The target was GTP-dependent dephospho-CoA kinase from Methanococcus vannielii.

Target sequence: MYILTDKVATELKKPFGKVYKELNSIEGKVISIGDVTTKHLLSNGIVPDLSILDFKTKRNVPVEIPHKFKTVFEVYNPPGYISDEAIERIKYLSTIDDRDMALIVKGEEDLLTLPVIKYFPEDTSVIYGQPDEGMVVLKITKELKQKIEKLLKDMEER

Starting nanobody sequence, numbered sequentially along the chain: EVQLVESGGGVVQPGGSLRLSCAASGFTFSSYYMYWYRQAAGIERELIAAIQPSGYTTYVDSVKGRFTISRDNSENTMYLQMNSLRAEDTGLYYCARLRLTIFGGYLNFNIDSWGQGTLVTVSS

In silico complex, binder last:
Amino acid sequence: MYILTDKVATELKKPFGKVYKELNSIEGKVISIGDVTTKHLLSNGIVPDLSILDFKTKRNVPVEIPHKFKTVFEVYNPPGYISDEAIERIKYLSTIDDRDMALIVKGEEDLLTLPVIKYFPEDTSVIYGQPDEGMVVLKITKELKQKIEKLLKDMEER
Amino acid sequence: EVQLVESGGGVVQPGGSLRLSCAASGFTFSSYYMYWYRQAAGIERELIAAIQPSGYTTYVDSVKGRFTISRDNSENTMYLQMNSLRAEDTGLYYCARLRLTIFGGYLNFNIDSWGQGTLVTVSS
């Protein structure tokens, strides 16, 4: 189990890169993290391959997502942690080639971006939100995976 | 220049079928998210179906099971097969191209191209 530190929390608030360009599509496997982000993608006709959700806003207000996911999984992940259950579930999900999946998080999903980057293949696009600002797009690269491994080492492990 | 030209609209009885086409030119069609919108009189345009470059499709609830969006990338054409048509399906049908932009790490969705529309009238 990993425990969020102030150093890692600060790094996670920063976008991992900036790209000024037009896109025709979001390439590769698409993973959406966060209820508001997922709702926004769906309302624009974009269905993620995997959506990681807790069905709450930052103030515990329920988020309605009027979409029936093909396959639904559940996991416990306490606030400020990356639980062993969450790690094993994300590792498993990274090995299956399916679409329109949801991972329902009892707790908070914010930190699960780290194991997603660690375990999913390099051409995967990860989309996560700034709740009141917009969406950040990450492309998983070897360099990003190396950065995430260092961040995980800077987290307290129990 | 990006051009989108719809065709295949017409007058049909309730329960009937129509197939709409959207001919695209001036861009790499196979790489774009493409949309069908419709506009009934006095109402804003509404998204009804979307197709990704991969071929994955989505629909609004009101058309699920009745409409099928498809694309032929070799002909630069998107289609909408409309079955079991109802009076409330009457309206102008537009094809649209989605432009995705990433600005400062933020993803933005814009429709940057529209066709002129093709009229579908469902009446007895």

All structures and binding changes described here were computed, not measured at the bench.

## Variant 1: positions 103 and 109

With F to Y at position 103 and F to I at position 109, the binder was predicted to bind much as before. In the starting design, CDR3 residue F103 grazed target V19, while binder F109 nestled against target H40, L41, N44, I46 and M135. The variant could not be placed reliably, so its contacts offered no explanation. The starting design remained the baseline, the best design so far.

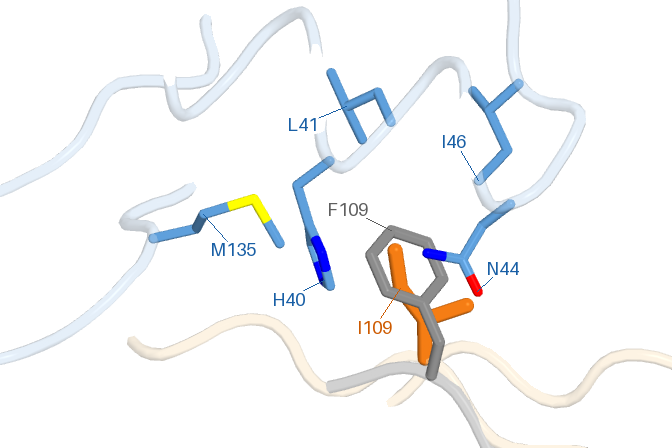
F to I at position 109 beside target H40, L41, N44, I46 and M135, with the old side chain gray, the new one orange and target residues blue. Dashes in these pictures mark polar contacts in a single prediction; the discussion ignores those that don't recur across predictions.

## Variant 2: position 103

F to Y at position 103 was assessed alone, and its predicted binding was on par with the baseline. The ring brushed target Y20 instead of V19. So marginal a contact probably gave the added hydroxyl little to do, and the replacement was not kept.

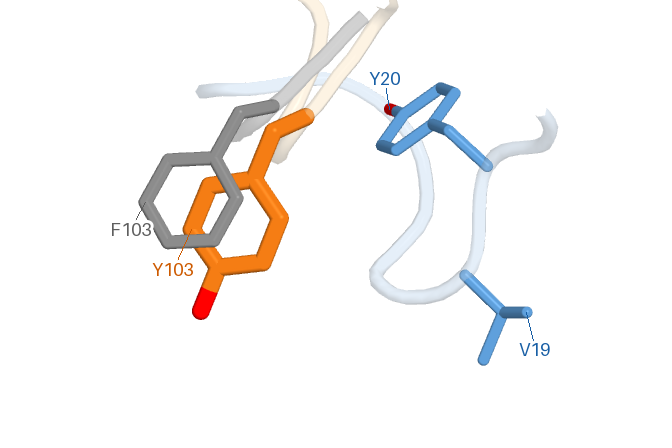
F to Y at position 103 near target V19 and Y20.

## Variant 3: positions 31 and 110

For S to T at position 31 with N to R at position 110, the predicted outcome was a gain of affinity. In CDR1, S31 had rested against target N24; T31 hydrogen-bonded to it and made a backbone hydrogen bond to target S25. Binder position 110 had no stable contact either way. Threonine, whose branch can help orient its hydroxyl, seemed the likelier contributor, but was not tested alone. Both replacements entered the baseline.

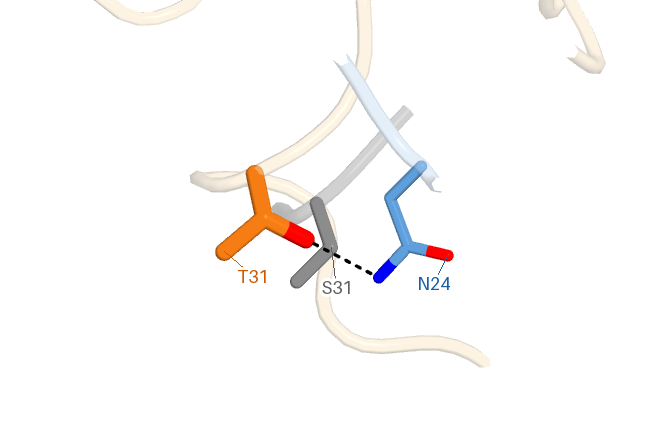
S to T at position 31 beside target N24.

## Variant 4: position 54

Swapping S to D at position 54 left the nanobody a stronger predicted binder. This CDR2 residue's hydrogen bond to target R99 became a salt bridge, a natural pairing of carboxylate and arginine. Contacts also appeared elsewhere, including a backbone hydrogen bond between binder G105 and target V137, so the benefit may not have been purely local. D54 was carried forward.

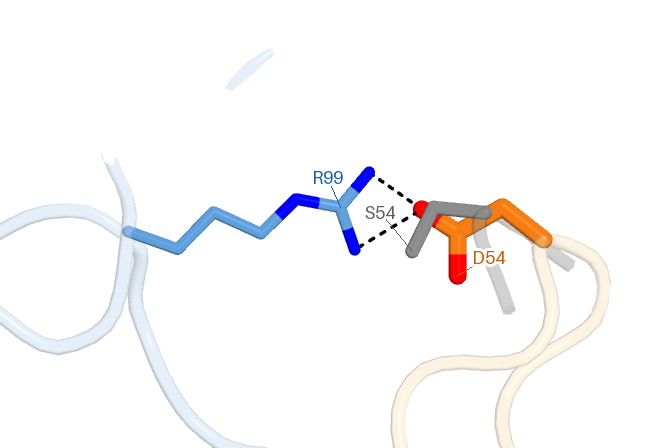
S to D at position 54 beside target R99.

## Variant 5: position 105

The variant with G to F at position 105 behaved in the model as a compromised binder. This CDR3 residue kept its backbone bond to target V137, and the new ring reached target L12, K13 and K14. Added contact did not explain the loss; perhaps the loop needed glycine's small size or backbone freedom. G105 stayed.

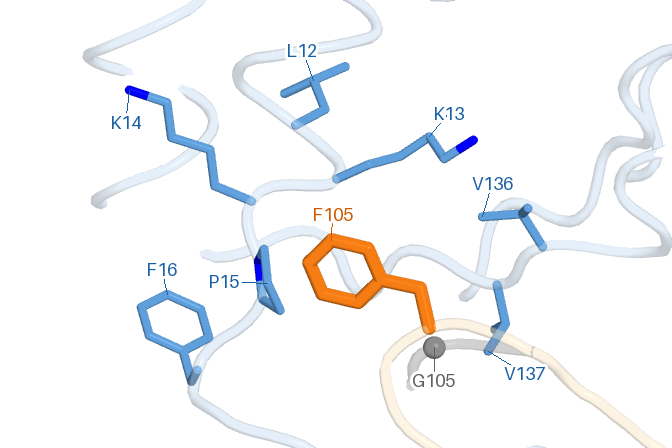
G to F at position 105 near target L12, K13, K14 and V137.

## Variant 6: positions 35, 52 and 105

Modeling suggested that Y to T at position 35, Q to V at position 52 and G to I at position 105 together greatly loosened binding. Binder Y35 (CDR1), Q52 (CDR2) and G105 had hydrogen-bonded to the target backbone at N44, V47 and V137, respectively. No trustworthy pose emerged. Threonine's shorter reach, valine's lack of a polar group and isoleucine's bulk were all possible causes. The baseline stood.

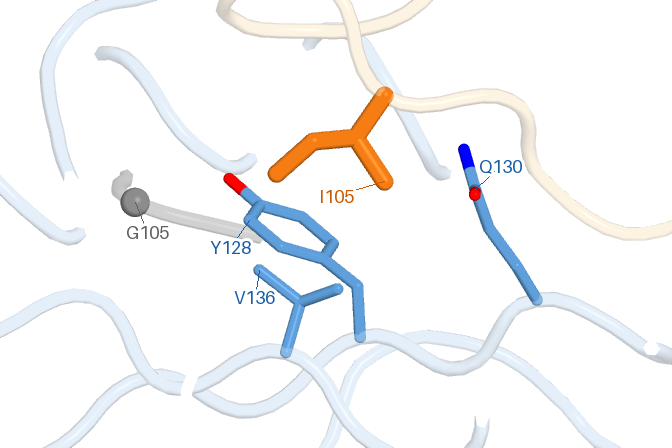
G to I at position 105 near target Y128, Q130 and V136, with the old binder overlaid on the new pose.

## Variant 7: positions 104 and 109

With G to D at position 104 and F to I at position 109, the binder was expected to bind less avidly. In CDR3, D104 gained a backbone hydrogen bond with target K18, where glycine had only skimmed the surface. Binder I109 kept target N44, I46 and M135 but lost H40 and L41. Thinner packing may have contributed, although I109 had carried no evident cost in variant 1. Neither replacement was kept.

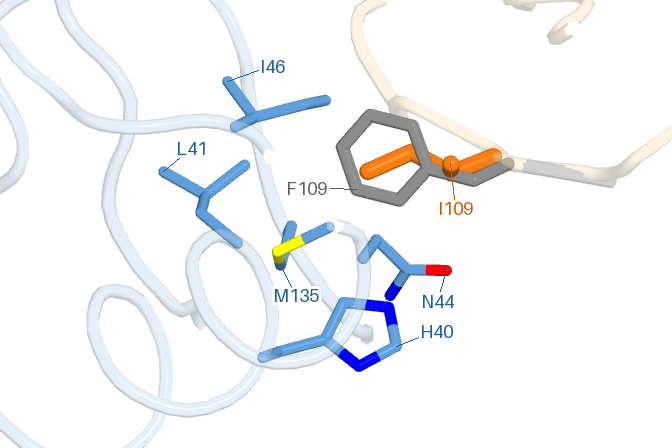
F to I at position 109 among target H40, L41, N44, I46 and M135.

## Variant 8: positions 29, 54 and 110

This variant combined F to I at position 29, D to S at position 54 and R to N at position 110, and its computed binding roughly matched the baseline. Binder positions 29 and 110 made no lasting target contact, while the salt bridge to target R99 reverted to a hydrogen bond. The contacts did not explain why undoing an earlier gain cost so little, but neither D54 nor R110 appeared indispensable. The baseline was unchanged.

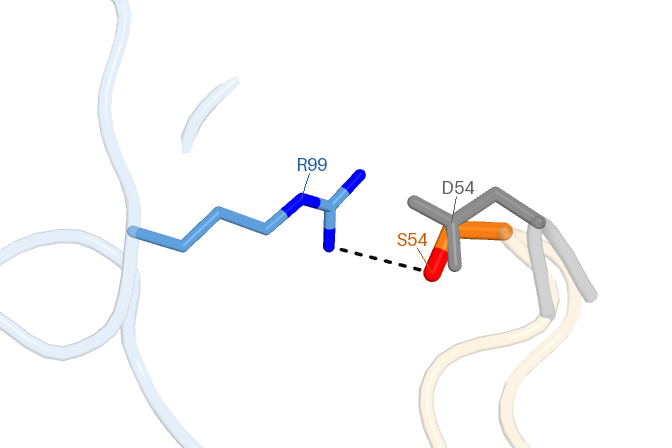
D to S at position 54 beside target R99.

## Variant 9: positions 32, 105 and 107

For Y to S at position 32, G to W at position 105 and L to M at position 107, the prediction was a large loss of affinity. In CDR1, Y32 had packed against and hydrogen-bonded to target N24. In CDR3, L107 had lain against target I127, M135 and V137. The new pose was uncertain. Tryptophan at 105 fitted the earlier trouble with replacing that glycine, but any of the replacements could have contributed. All were dropped.

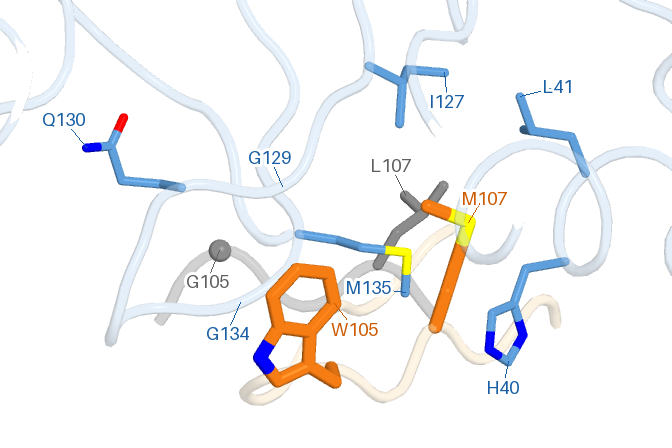
G to W at position 105 and L to M at position 107 near target H40, I127 and M135, with the old binder overlaid on the new pose.

## Variant 10: positions 101 and 107

Swapping T to R at position 101 and L to S at position 107 left a far weaker predicted binder, with no dependable pose. In CDR3, T101 had leaned on target Y20. Arginine may have fitted poorly there, or small, polar serine may have failed to cover the hydrophobic patch beneath binder L107. Neither was kept.

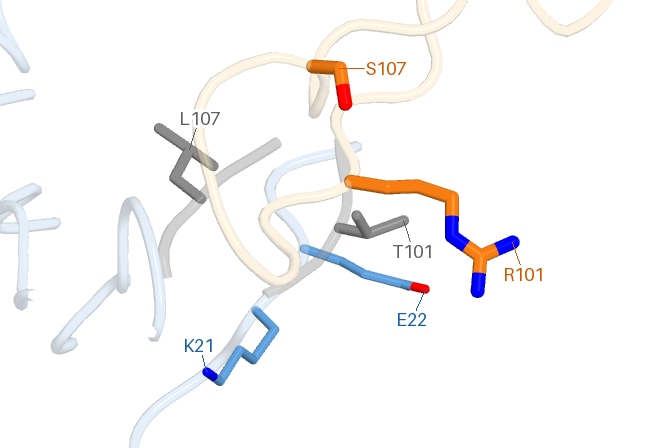
L to S at position 107 and T to R at position 101 with target K21 and E22, the old binder overlaid on the new pose.

## Variant 11: positions 56 and 107

The variant with Y to W at position 56 and L to I at position 107 behaved in the model much like the baseline. In CDR2, W56 still lay against target V47 and R99, and traded a hydrogen bond to target D100 for packing. Binder I107 retained target M135 and V137, including the backbone bond to M135, and touched I26 instead of I127. Similar chemistry apparently sufficed at both sites, but neither replacement was adopted.

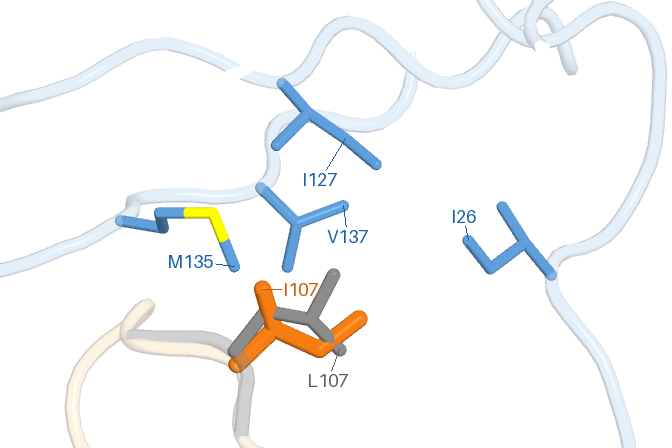
L to I at position 107 among target I26, I127, M135 and V137.

## Variant 12: positions 103 and 107

Modeling suggested that F to Y at position 103 with L to Y at position 107 sharply loosened binding. The variant could not be positioned with confidence. Because Y103 alone had been neutral on an earlier baseline, suspicion fell on Y107, whose rigid, polar-tipped ring may not have fitted leucine's site. The baseline held.

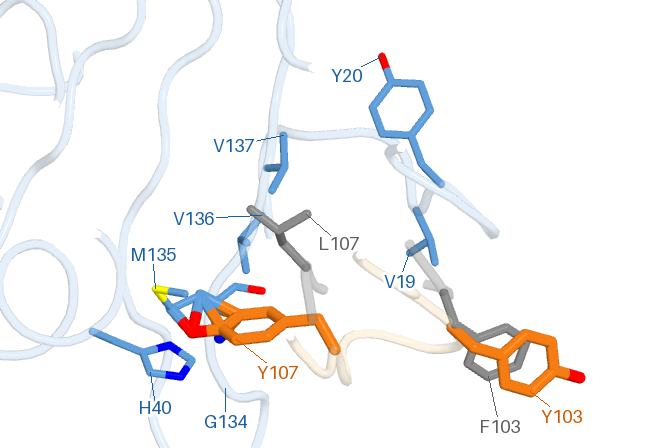
L to Y at position 107 and F to Y at position 103 near target Y20, M135 and V137.

## Variant 13: positions 104, 106 and 109

With G to E at position 104, Y to F at position 106 and F to L at position 109, the binder was expected to bind about as before. In CDR3, E104 only grazed target V19, and F106 preserved the ring's packing against target E133, G134 and V136. Binder L109 kept just N44 and I46 of its target patch, a loss perhaps offset by binder L98 meeting target I46. Nothing was carried forward.

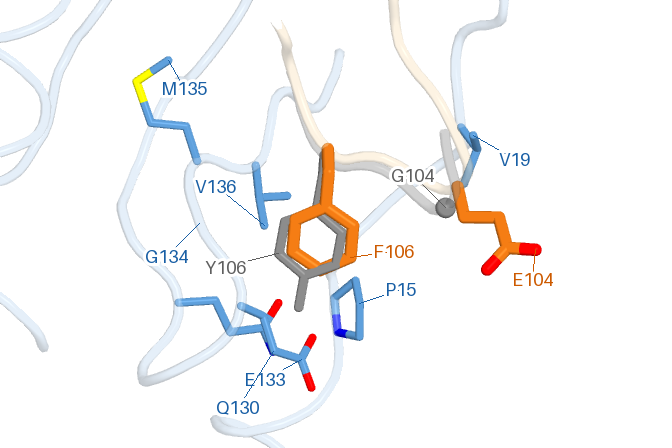
Y to F at position 106 and G to E at position 104 near target V19, E133, G134 and V136.

## Variant 14: positions 103 and 105

F to I at position 103 and G to D at position 105 were assessed together, and predicted binding was weaker than the baseline's. Binder I103 lost the ring's contacts with target K18 and Y20, while binder D105 lost the backbone bond to target V137. Either loss could have mattered, and both replacements were discarded.

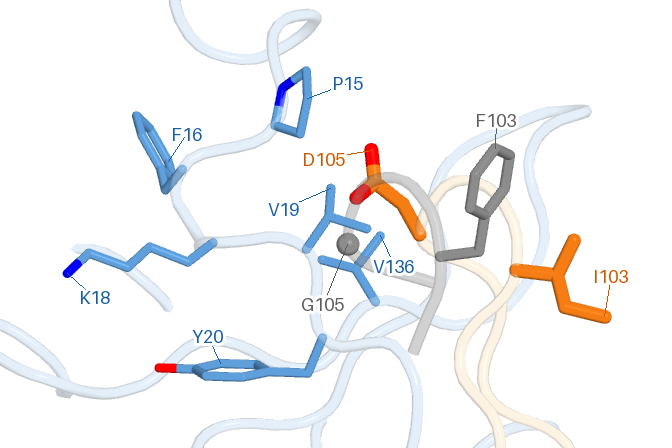
G to D at position 105 and F to I at position 103 near target P15, K18, Y20 and V136.

## Variant 15: positions 29, 103 and 108

For F to L at position 29, F to Y at position 103 and N to T at position 108, the predicted outcome was a slight gain of affinity. Binder Y103 kept target Y20 but no longer touched K18. Positions 29 (CDR1) and 108 (CDR3) had no stable target contact before or after. The contacts did not account for the gain, and all three replacements joined the baseline.

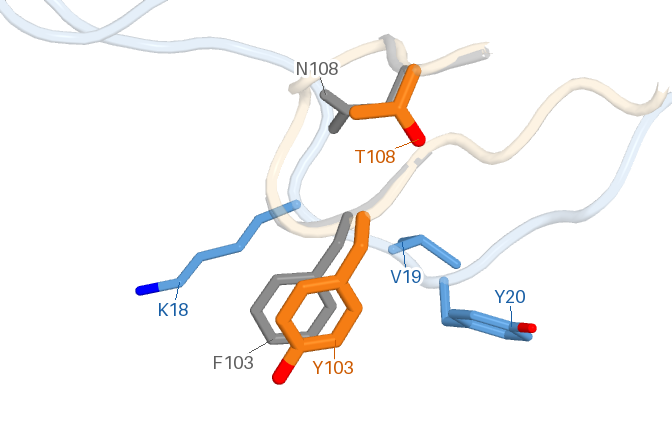
F to Y at position 103 and N to T at position 108, with target K18, V19 and Y20.

## Variant 16: positions 33, 106 and 109

Swapping Y to R at position 33, Y to L at position 106 and F to I at position 109 left a much weaker predicted binder. In CDR1, Y33 had packed against target S25 and I46 and hydrogen-bonded to the I26 backbone. Binder Y106 had hydrogen-bonded to target E133. Removing these rings along with F109 plausibly stripped away too much packing, though no reliable pose confirmed it. The baseline stayed.

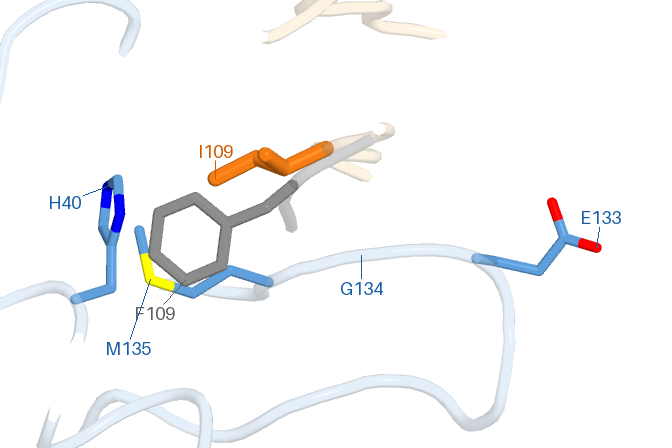
F to I at position 109 near target H40, E133, G134 and M135, with the old binder overlaid on the new pose.

## Variant 17: positions 104, 106 and 109

The variant with G to D at position 104, Y to L at position 106 and F to I at position 109 behaved in the model as a slightly compromised binder. Binder D104 packed against target K18. Binder L106 lost target G134 and the hydrogen bond to E133, while binder I109 lost target H40, L41 and I46. The mild penalty hinted that R33 had driven much of variant 16's loss. None of these replacements was kept.

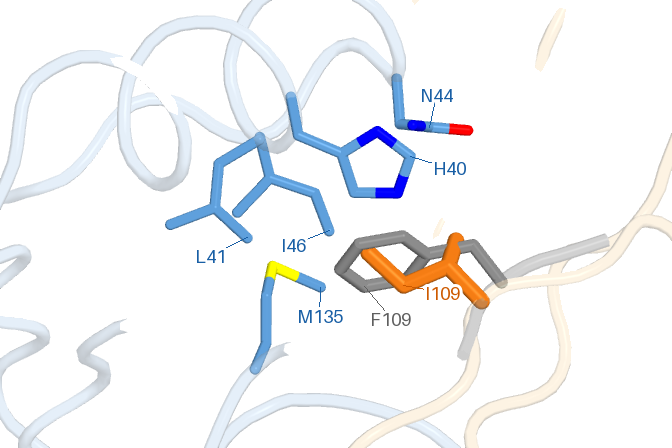
F to I at position 109 beside target H40, L41, N44, I46 and M135.

## The resulting design

The best design was variant 15: EVQLVESGGGVVQPGGSLRLSCAASGFTLSTYYMYWYRQAAGIERELIAAIQPDGYTTYVDSVKGRFTISRDNSENTMYLQMNSLRAEDTGLYYCARLRLTIYGGYLTFRIDSWGQGTLVTVSS

It carried L29, T31, D54, Y103, T108 and R110. Its predicted binding was far better than the starting design's, with moderate confidence in the modeled interface.

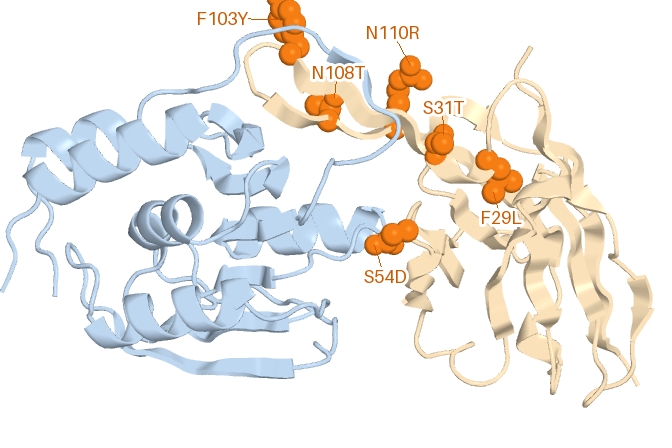
The final complex, with the target pale blue, the binder pale orange and side chains that differ from the start as orange spheres.

The predictions favored a CDR3 whose backbone paired with the target's, joining binder L100, I102, G105 and L107 to target L23, K21, V137 and M135, respectively. They preferred glycine at 105 and leucine or isoleucine at 107. Phenylalanine at 109 covered its patch most fully, though smaller hydrophobic residues were sometimes tolerated. Positions 56, 103 and 106 accepted exchanges between aromatic rings.

Elsewhere, the favored binder kept tyrosines at 32, 33 and 35, with threonine at 31 facing target N24 and a helpful but apparently dispensable aspartate at 54 facing target R99. The predictions argued most against replacing G105, putting tyrosine or serine at 107, or putting arginine at 33, although only phenylalanine at 105 was tested in isolation.